How does a nanobody grip a surface where greasy and charged side chains lie side by side? On this YbjN domain-containing protein from a Thermoleophilaceae bacterium, the site spans strands, loops and helical residues, and a binder must cover nonpolar patches without burying charges unpartnered. All structures and changes in binding described here come from calculation, not experiment.

Target: MAAVDLVHDYISALPGESRRLAHTEWGVTVPADQAEGWPLDIGLRIHEGLLRVQAFAASADEAFDPWLLLHWNRQTRMARFSCTRDRDIWVQADLPVTQLDEERIDALLGLVAEGAGVVRRFRAAAHEHSA

Starting nanobody: QVQLQESGGGLVQPGGSLRLSCAASGFTSTPAAMRWYRQAPGEEREFVAFISIGDGYTNYADSVKGRFTISRDNGKNTLYLQMNSLKPEDTAVYFCVATDPFGRESWGQGTQVTVSS

Folding the sequences together gives this model.
Amino acid sequence: MAAVDLVHDYISALPGESRRLAHTEWGVTVPADQAEGWPLDIGLRIHEGLLRVQAFAASADEAFDPWLLLHWNRQTRMARFSCTRDRDIWVQADLPVTQLDEERIDALLGLVAEGAGVVRRFRAAAHEHSA
Amino acid sequence: QVQLQESGGGLVQPGGSLRLSCAASGFTSTPAAMRWYRQAPGEEREFVAFISIGDGYTNYADSVKGRFTISRDNGKNTLYLQMNSLKPEDTAVYFCVATDPFGRESWGQGTQVTVSS
């Protein structure tokens, strides 16, 4: 079974909001009440032999210490925190397409969603203390 | 493909106000966030303002805090930047940017704001 078909079959069976965005791209939206404040848009893309699962977690602001993300990366498995030049915080995970199965795709989605939630909870707490 | 079109720029005196608009179309999914950037001649582009589409959380560059307000309409297809107390250093081309779920940015063509003294 082609990797694209495997991911598509998995996404099509998910409850909730999901969409095919392009031939090798999918989106899953976690509702606000399950995503720590606002909807979480998770992207899945096959490119150059990898399935990448990723989400924009939150923007960094003055109260958010980017060195904390590097410290947290010591504890993560499979997923990682990263930032853009504009200091947006992302959670990303990759899996070779040769290793895809339903269980592993599901695990990547869960890790990315959990990581985004951690960032969002921390940022909300930092805002309250910086007032 | 996402299409962004800015409008509302122009010539304004220091201390004046402008409201920029960004019309968005062609989205295949709701973007996670939208932003305004600006670029003055000979300079690198600079972040101005951010809005999270979900909960309306906003953030601003220090240089514009208290003077600029980012917002969007109830229809969710138009982004605004209200610019008050404009200064000559606010002179730039202003760009609207949307980020898709994969971190790819879609940029508008820009609208010129000139604050002349």

Numbering runs sequentially along each chain rather than following an antibody scheme. Each mutant is built from the best design so far, the incumbent, and compared with it.

## G54H and F102Q

Problem: What happens with G54H in CDR2 and F102Q in CDR3?

Solution: The pair is predicted to impair binding. In the incumbent, G54 grazes target W38, while F102 lies against target L21, E25, G43, L44 and R45. The mutant cannot be placed reliably. Losing the aromatic ring is a plausible cause, but the substitutions cannot be separated.

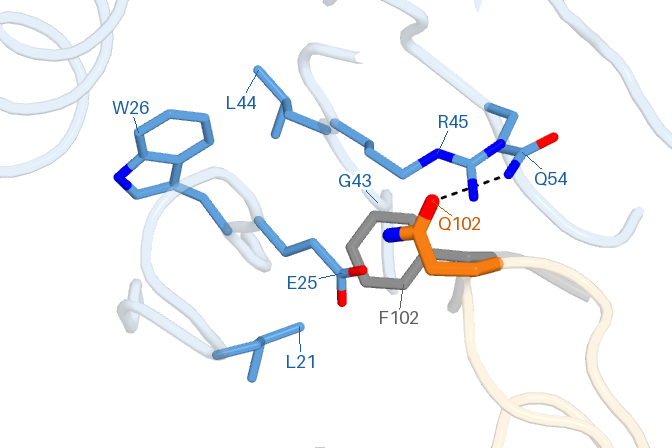
F102Q, with the old side chain in gray, the new in orange, and target residues including L21, E25 and R45 in blue. Only one of the repeated predictions is pictured each time, with dashes for its possible hydrogen bonds; the text follows the consensus of the predictions, so the two can differ.

## G54V

Problem: How does G54V fare alone?

Solution: It is disfavored by the calculation. No dependable bound arrangement emerges, so contacts cannot explain why. Glycine may allow a tight fit or a loop shape that branched valine resists.

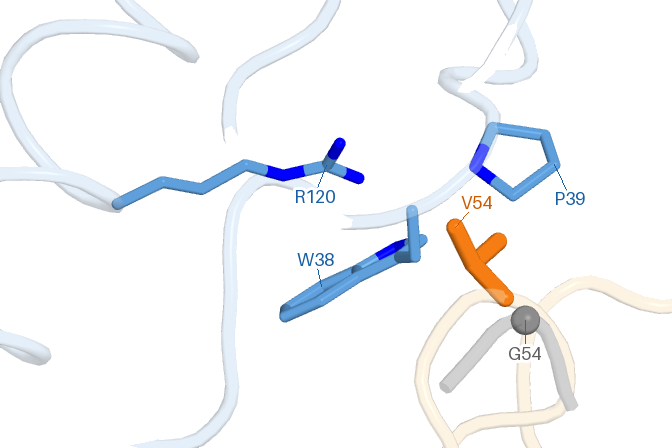
G54V, superimposed on the earlier pose, near target W38, P39 and R120.

## A32T and G103N

Problem: What do the small polar side chains of A32T in CDR1 and G103N in CDR3 bring?

Solution: They are predicted to improve binding, and this mutant becomes the incumbent. T32 rests on target F56, as alanine does. N103 settles against target W90, which glycine only brushes, although binder F102 loses its backbone hydrogen bond to target Q54. Covering the tryptophan may help, but neither substitution is tested alone.

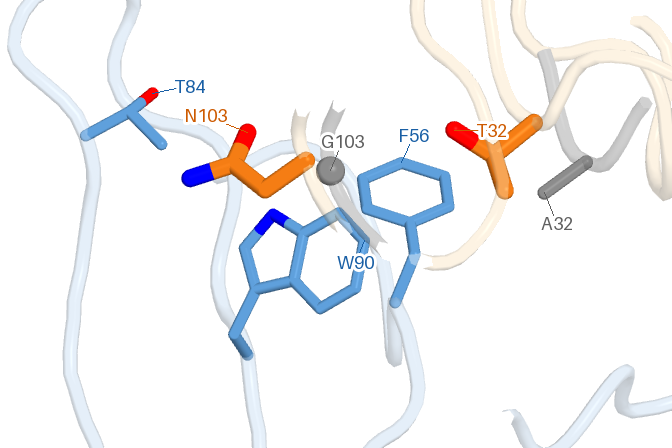
A32T and G103N beside target F56, T84 and W90.

## P101L

Problem: What follows when P101L removes a proline from CDR3?

Solution: The calculation strongly favors it, and it is carried forward. Proline makes only glancing contact with target Q54 and W90, whereas leucine lies along target D41, I42 and G43. Because glycine leaves the strand surface uncovered, a projecting nonpolar side chain can probably fill space there.

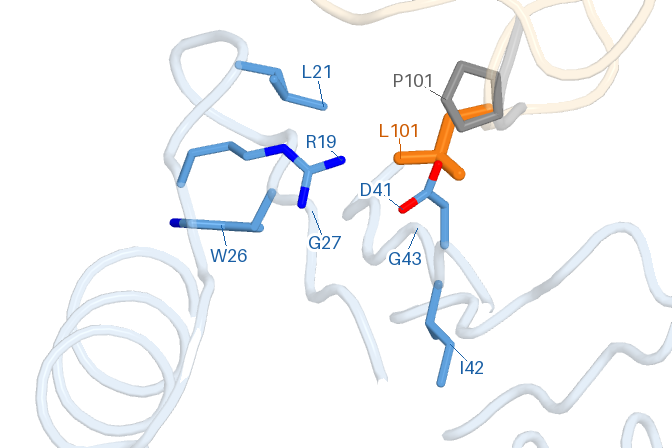
P101L with target L21, D41, I42 and G43.

## F50I, S52N and Y57W

Problem: How does CDR2 respond to F50I, S52N and Y57W together?

Solution: The combination is predicted to be advantageous, and all three enter the incumbent. Where serine skims target F56, N52 presses against it and hydrogen-bonds to target R123 and S59, including the latter's backbone. An amide suits this spot because it both donates and accepts hydrogen bonds.

Y57 touches target S59 and H127, while the broader W57 covers target S59, A60, D61 and R123. I50 largely gives up phenylalanine's contact with target S59, and binder N59 gains one with target D61. Credit belongs to the set.

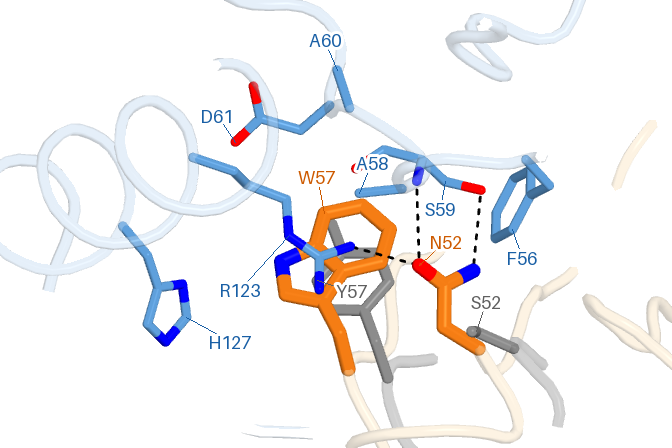
Y57W and S52N among target F56, S59, A60, D61 and R123.

## L101H and N103Y

Problem: What comes of adding rings to CDR3 through L101H and N103Y?

Solution: This mutant is predicted to be severely damaging. In the incumbent, L101 now sits on target L21 and G43, but histidine meets target D41 instead. Y103 keeps target W90 and adds target T84. The lost nonpolar packing may dominate, though tyrosine's bulk could also cost something.

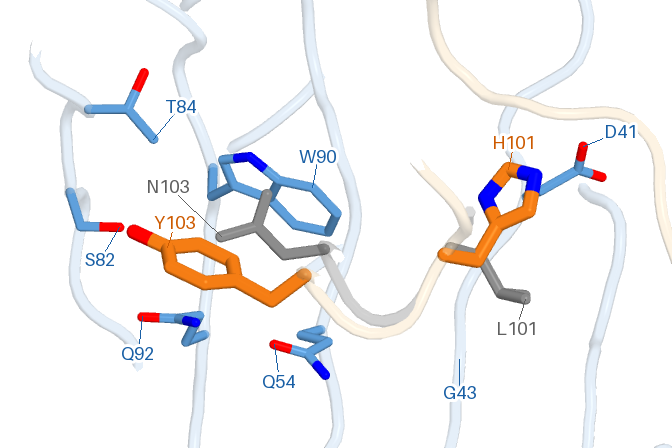
L101H and N103Y near target D41, G43, T84 and W90.

## G54D and F102Y

Problem: What if G54D adds a charge and F102Y a hydroxyl?

Solution: The calculation heavily disfavors the pair. Yet D54 gains a salt bridge to target R120, and Y102 keeps most of the ring's contacts while hydrogen-bonding to the backbone of target W26 and L44. Binder L101 shifts off target L21. The new bonds may not repay the cost of stripping water from polar groups or replacing glycine.

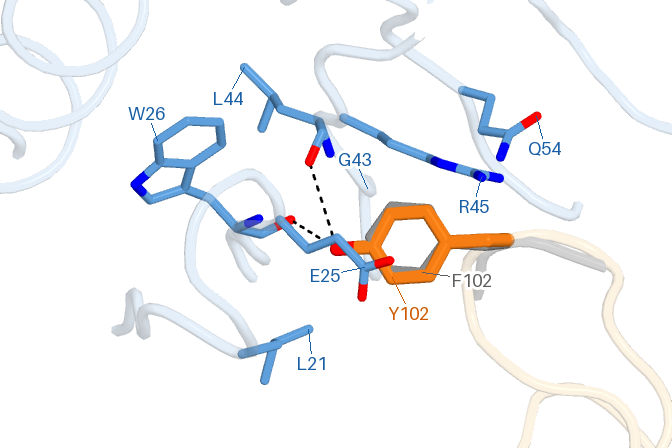
F102Y with target L21, E25, W26, L44 and R45.

## G54L

Problem: Does the longer nonpolar side chain of G54L suit CDR2?

Solution: It is predicted to impair binding. Leucine reaches target P39, L40 and D41, which glycine does not, but binder W57 loses target S59, A60 and D61. A side chain here seems to disturb the seating of the loop.

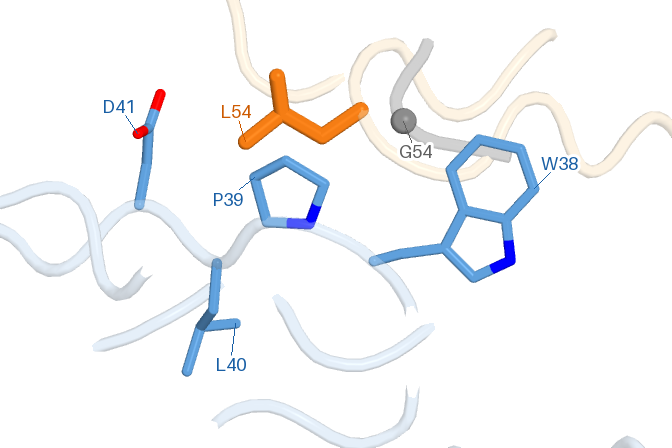
G54L beside target W38, P39, L40 and D41.

## R104N

Problem: How much does removing a CDR3 charge with R104N matter?

Solution: The substitution is predicted to be tolerated, with essentially no change, so the incumbent stays. Arginine forms a salt bridge with target E25 but also lies near the positive target R45, which asparagine merely grazes. Attraction and repulsion may roughly cancel. Binder L101 also gains a backbone hydrogen bond to target Q54.

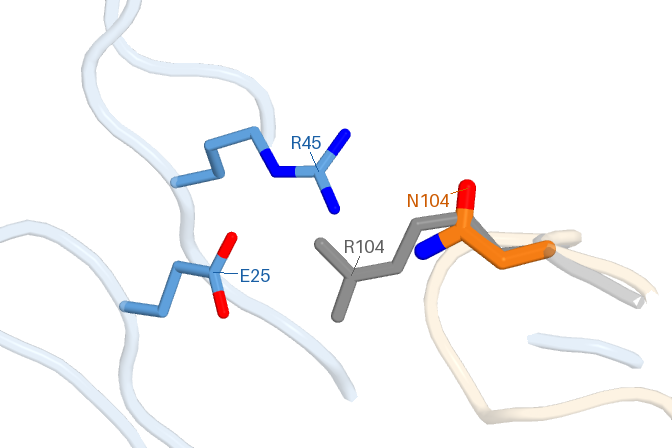
R104N with target E25 and R45.

## R35A, G54A and F102Y

Problem: What results from R35A, G54A and F102Y, one in each CDR?

Solution: Together they are predicted to impair binding greatly. A35 loses arginine's salt bridge to target D88, and A54, like glycine, scarcely meets target W38. Y102 retains the ring's packing and hydrogen-bonds to the backbone of target W26. Meanwhile binder N52 loses its bonds to target R123 and the target S59 backbone. These polar losses may matter, but no single substitution can be blamed.

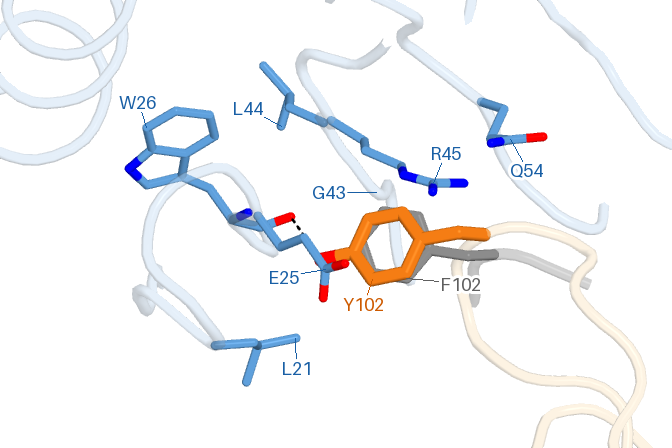
F102Y among target L21, W26, G43, R45 and Q54.

## T32I

Problem: What does making CDR1 more hydrophobic with T32I do?

Solution: The calculation is indifferent, and threonine stays. Isoleucine keeps the contact with target F56 and adds target W90, so extra contact need not improve predicted binding.

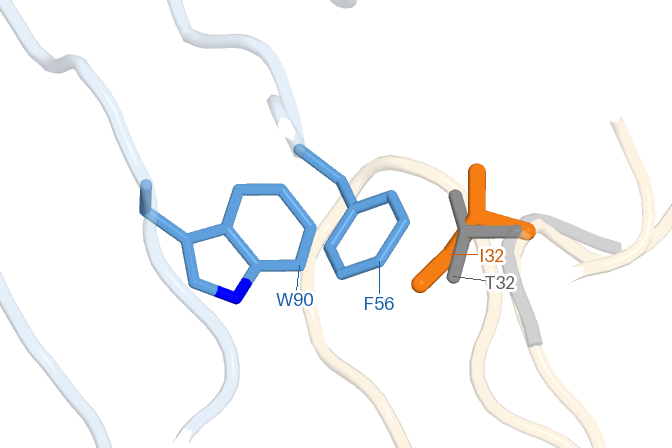
T32I beside target F56 and W90.

## L101D and R104H

Problem: How does CDR3 take the charge changes of L101D and R104H?

Solution: They are predicted to be highly damaging. D101 trades leucine's packing on target L21 and G43 for a salt bridge to target R19, close to the negative target D41. H104 loses the bridge to target E25. Since R104N is tolerated, aspartate is the likelier cause.

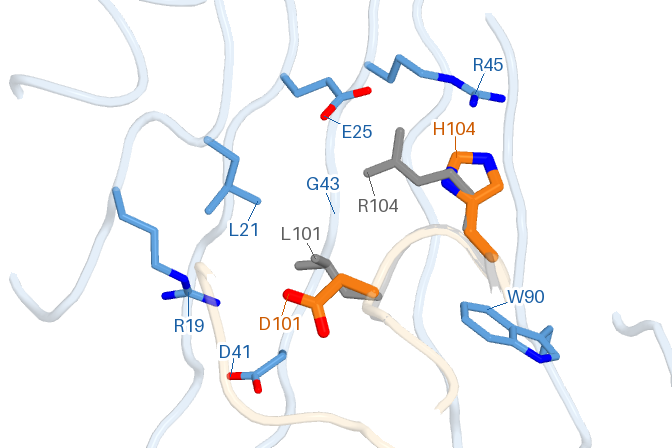
L101D and R104H with target R19, L21, E25, D41 and R45.

## T32I, D100I and R104I

Problem: What about isoleucines in CDR1 and CDR3, through T32I, D100I and R104I?

Solution: This mutant is disfavored by the calculation. I32 again touches target F56 and W90. I100, like aspartate, hardly reaches that tryptophan, and I104 loses target E25 without finding a lasting partner. Binder L101 also leaves target L21. With T32I neutral alone, suspicion falls on the CDR3 substitutions.

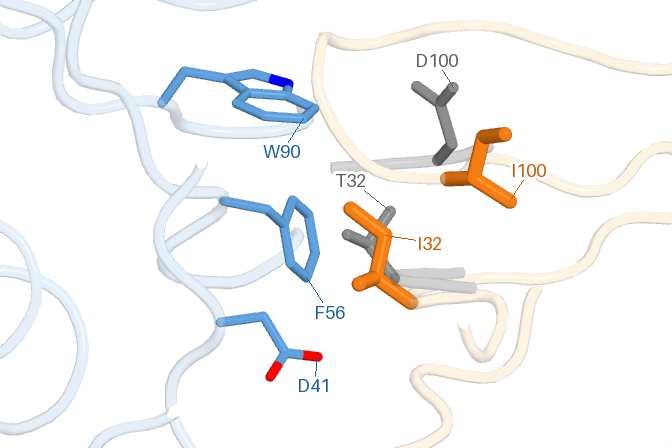
T32I and D100I near target D41, F56 and W90.

## D55E and F102P

Problem: What is the effect of D55E in CDR2 with F102P in CDR3?

Solution: The pair is predicted to impair binding sharply, and the mutant has no trustworthy placement. In the incumbent, D55 leans on target W38 and forms a salt bridge with target R123, while F102 covers the patch around target G43. Proline removes the aromatic ring and constrains the backbone, a likely cost, though the longer acid may contribute.

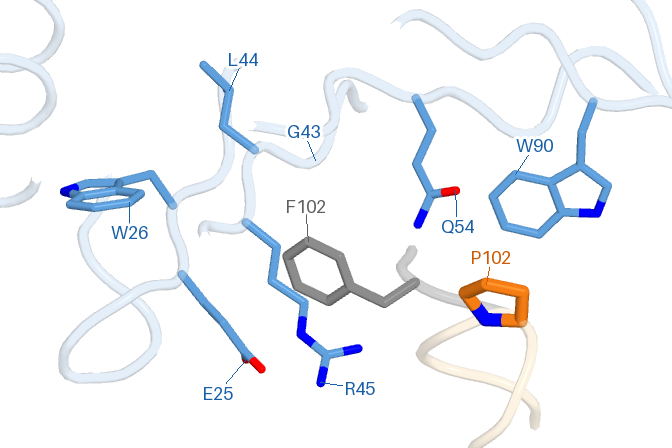
F102P, superimposed on the earlier pose, near target E25, G43, L44 and R45.

## N52W

Problem: What does enlarging a CDR2 side chain with N52W do?

Solution: The calculation strongly disfavors it. Tryptophan contacts target F56 and S59 and hydrogen-bonds to target D88, but forfeits asparagine's bonds to target S59 and R123. Binder W57 loses target A60 and D61, and binder N59 also loses the latter. The bulky ring apparently disrupts an arrangement that the compact amide supports.

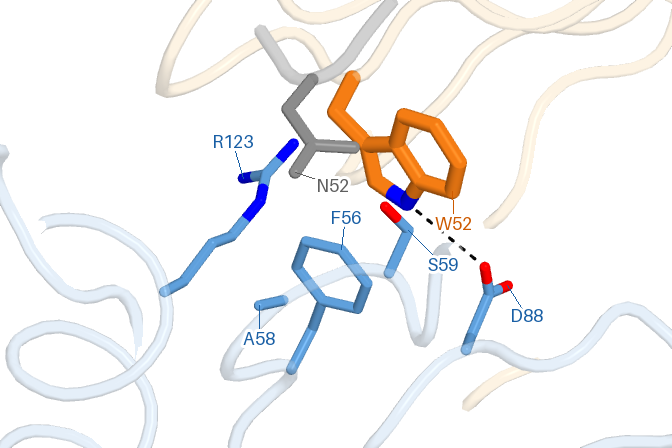
N52W among target F56, S59, D88 and R123.

## What this target wants

The best design carries A32T, F50I, S52N, Y57W, P101L and G103N. It is predicted to bind far better than the start, with a confidently modelled interface.

Final nanobody: QVQLQESGGGLVQPGGSLRLSCAASGFTSTPTAMRWYRQAPGEEREFVAIINIGDGWTNYADSVKGRFTISRDNGKNTLYLQMNSLKPEDTAVYFCVATDLFNRESWGQGTQVTVSS

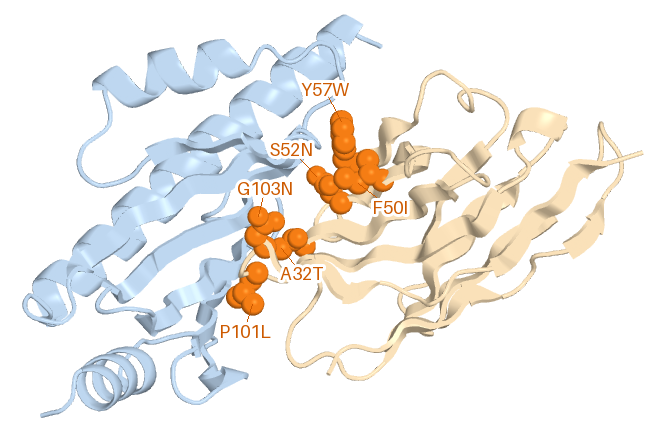
The whole final complex, with the target pale blue, the binder pale orange, and side chains that differ from the start as orange spheres.

The predictions favor nonpolar CDR3 side chains over target L21 and G43: leucine at binder position 101, the clearest single gain, and phenylalanine at 102, although that residue is only ever replaced alongside others. In CDR2 they favor a compact hydrogen-bonding side chain at 52, facing target S59 and R123, and glycine at 54.

Binder W57 and N103 add packing, but have support only as parts of combinations. The favored design also keeps salt bridges from binder R35 to target D88 and from binder D55 to target R123. There is latitude at binder position 32, for threonine or isoleucine, and at 104, for arginine or asparagine.

The calculations argue against polar residues at binder position 101, bulk at 52 and side chains at 54, even when these make new contacts, because a local gain can come with losses elsewhere in the interface.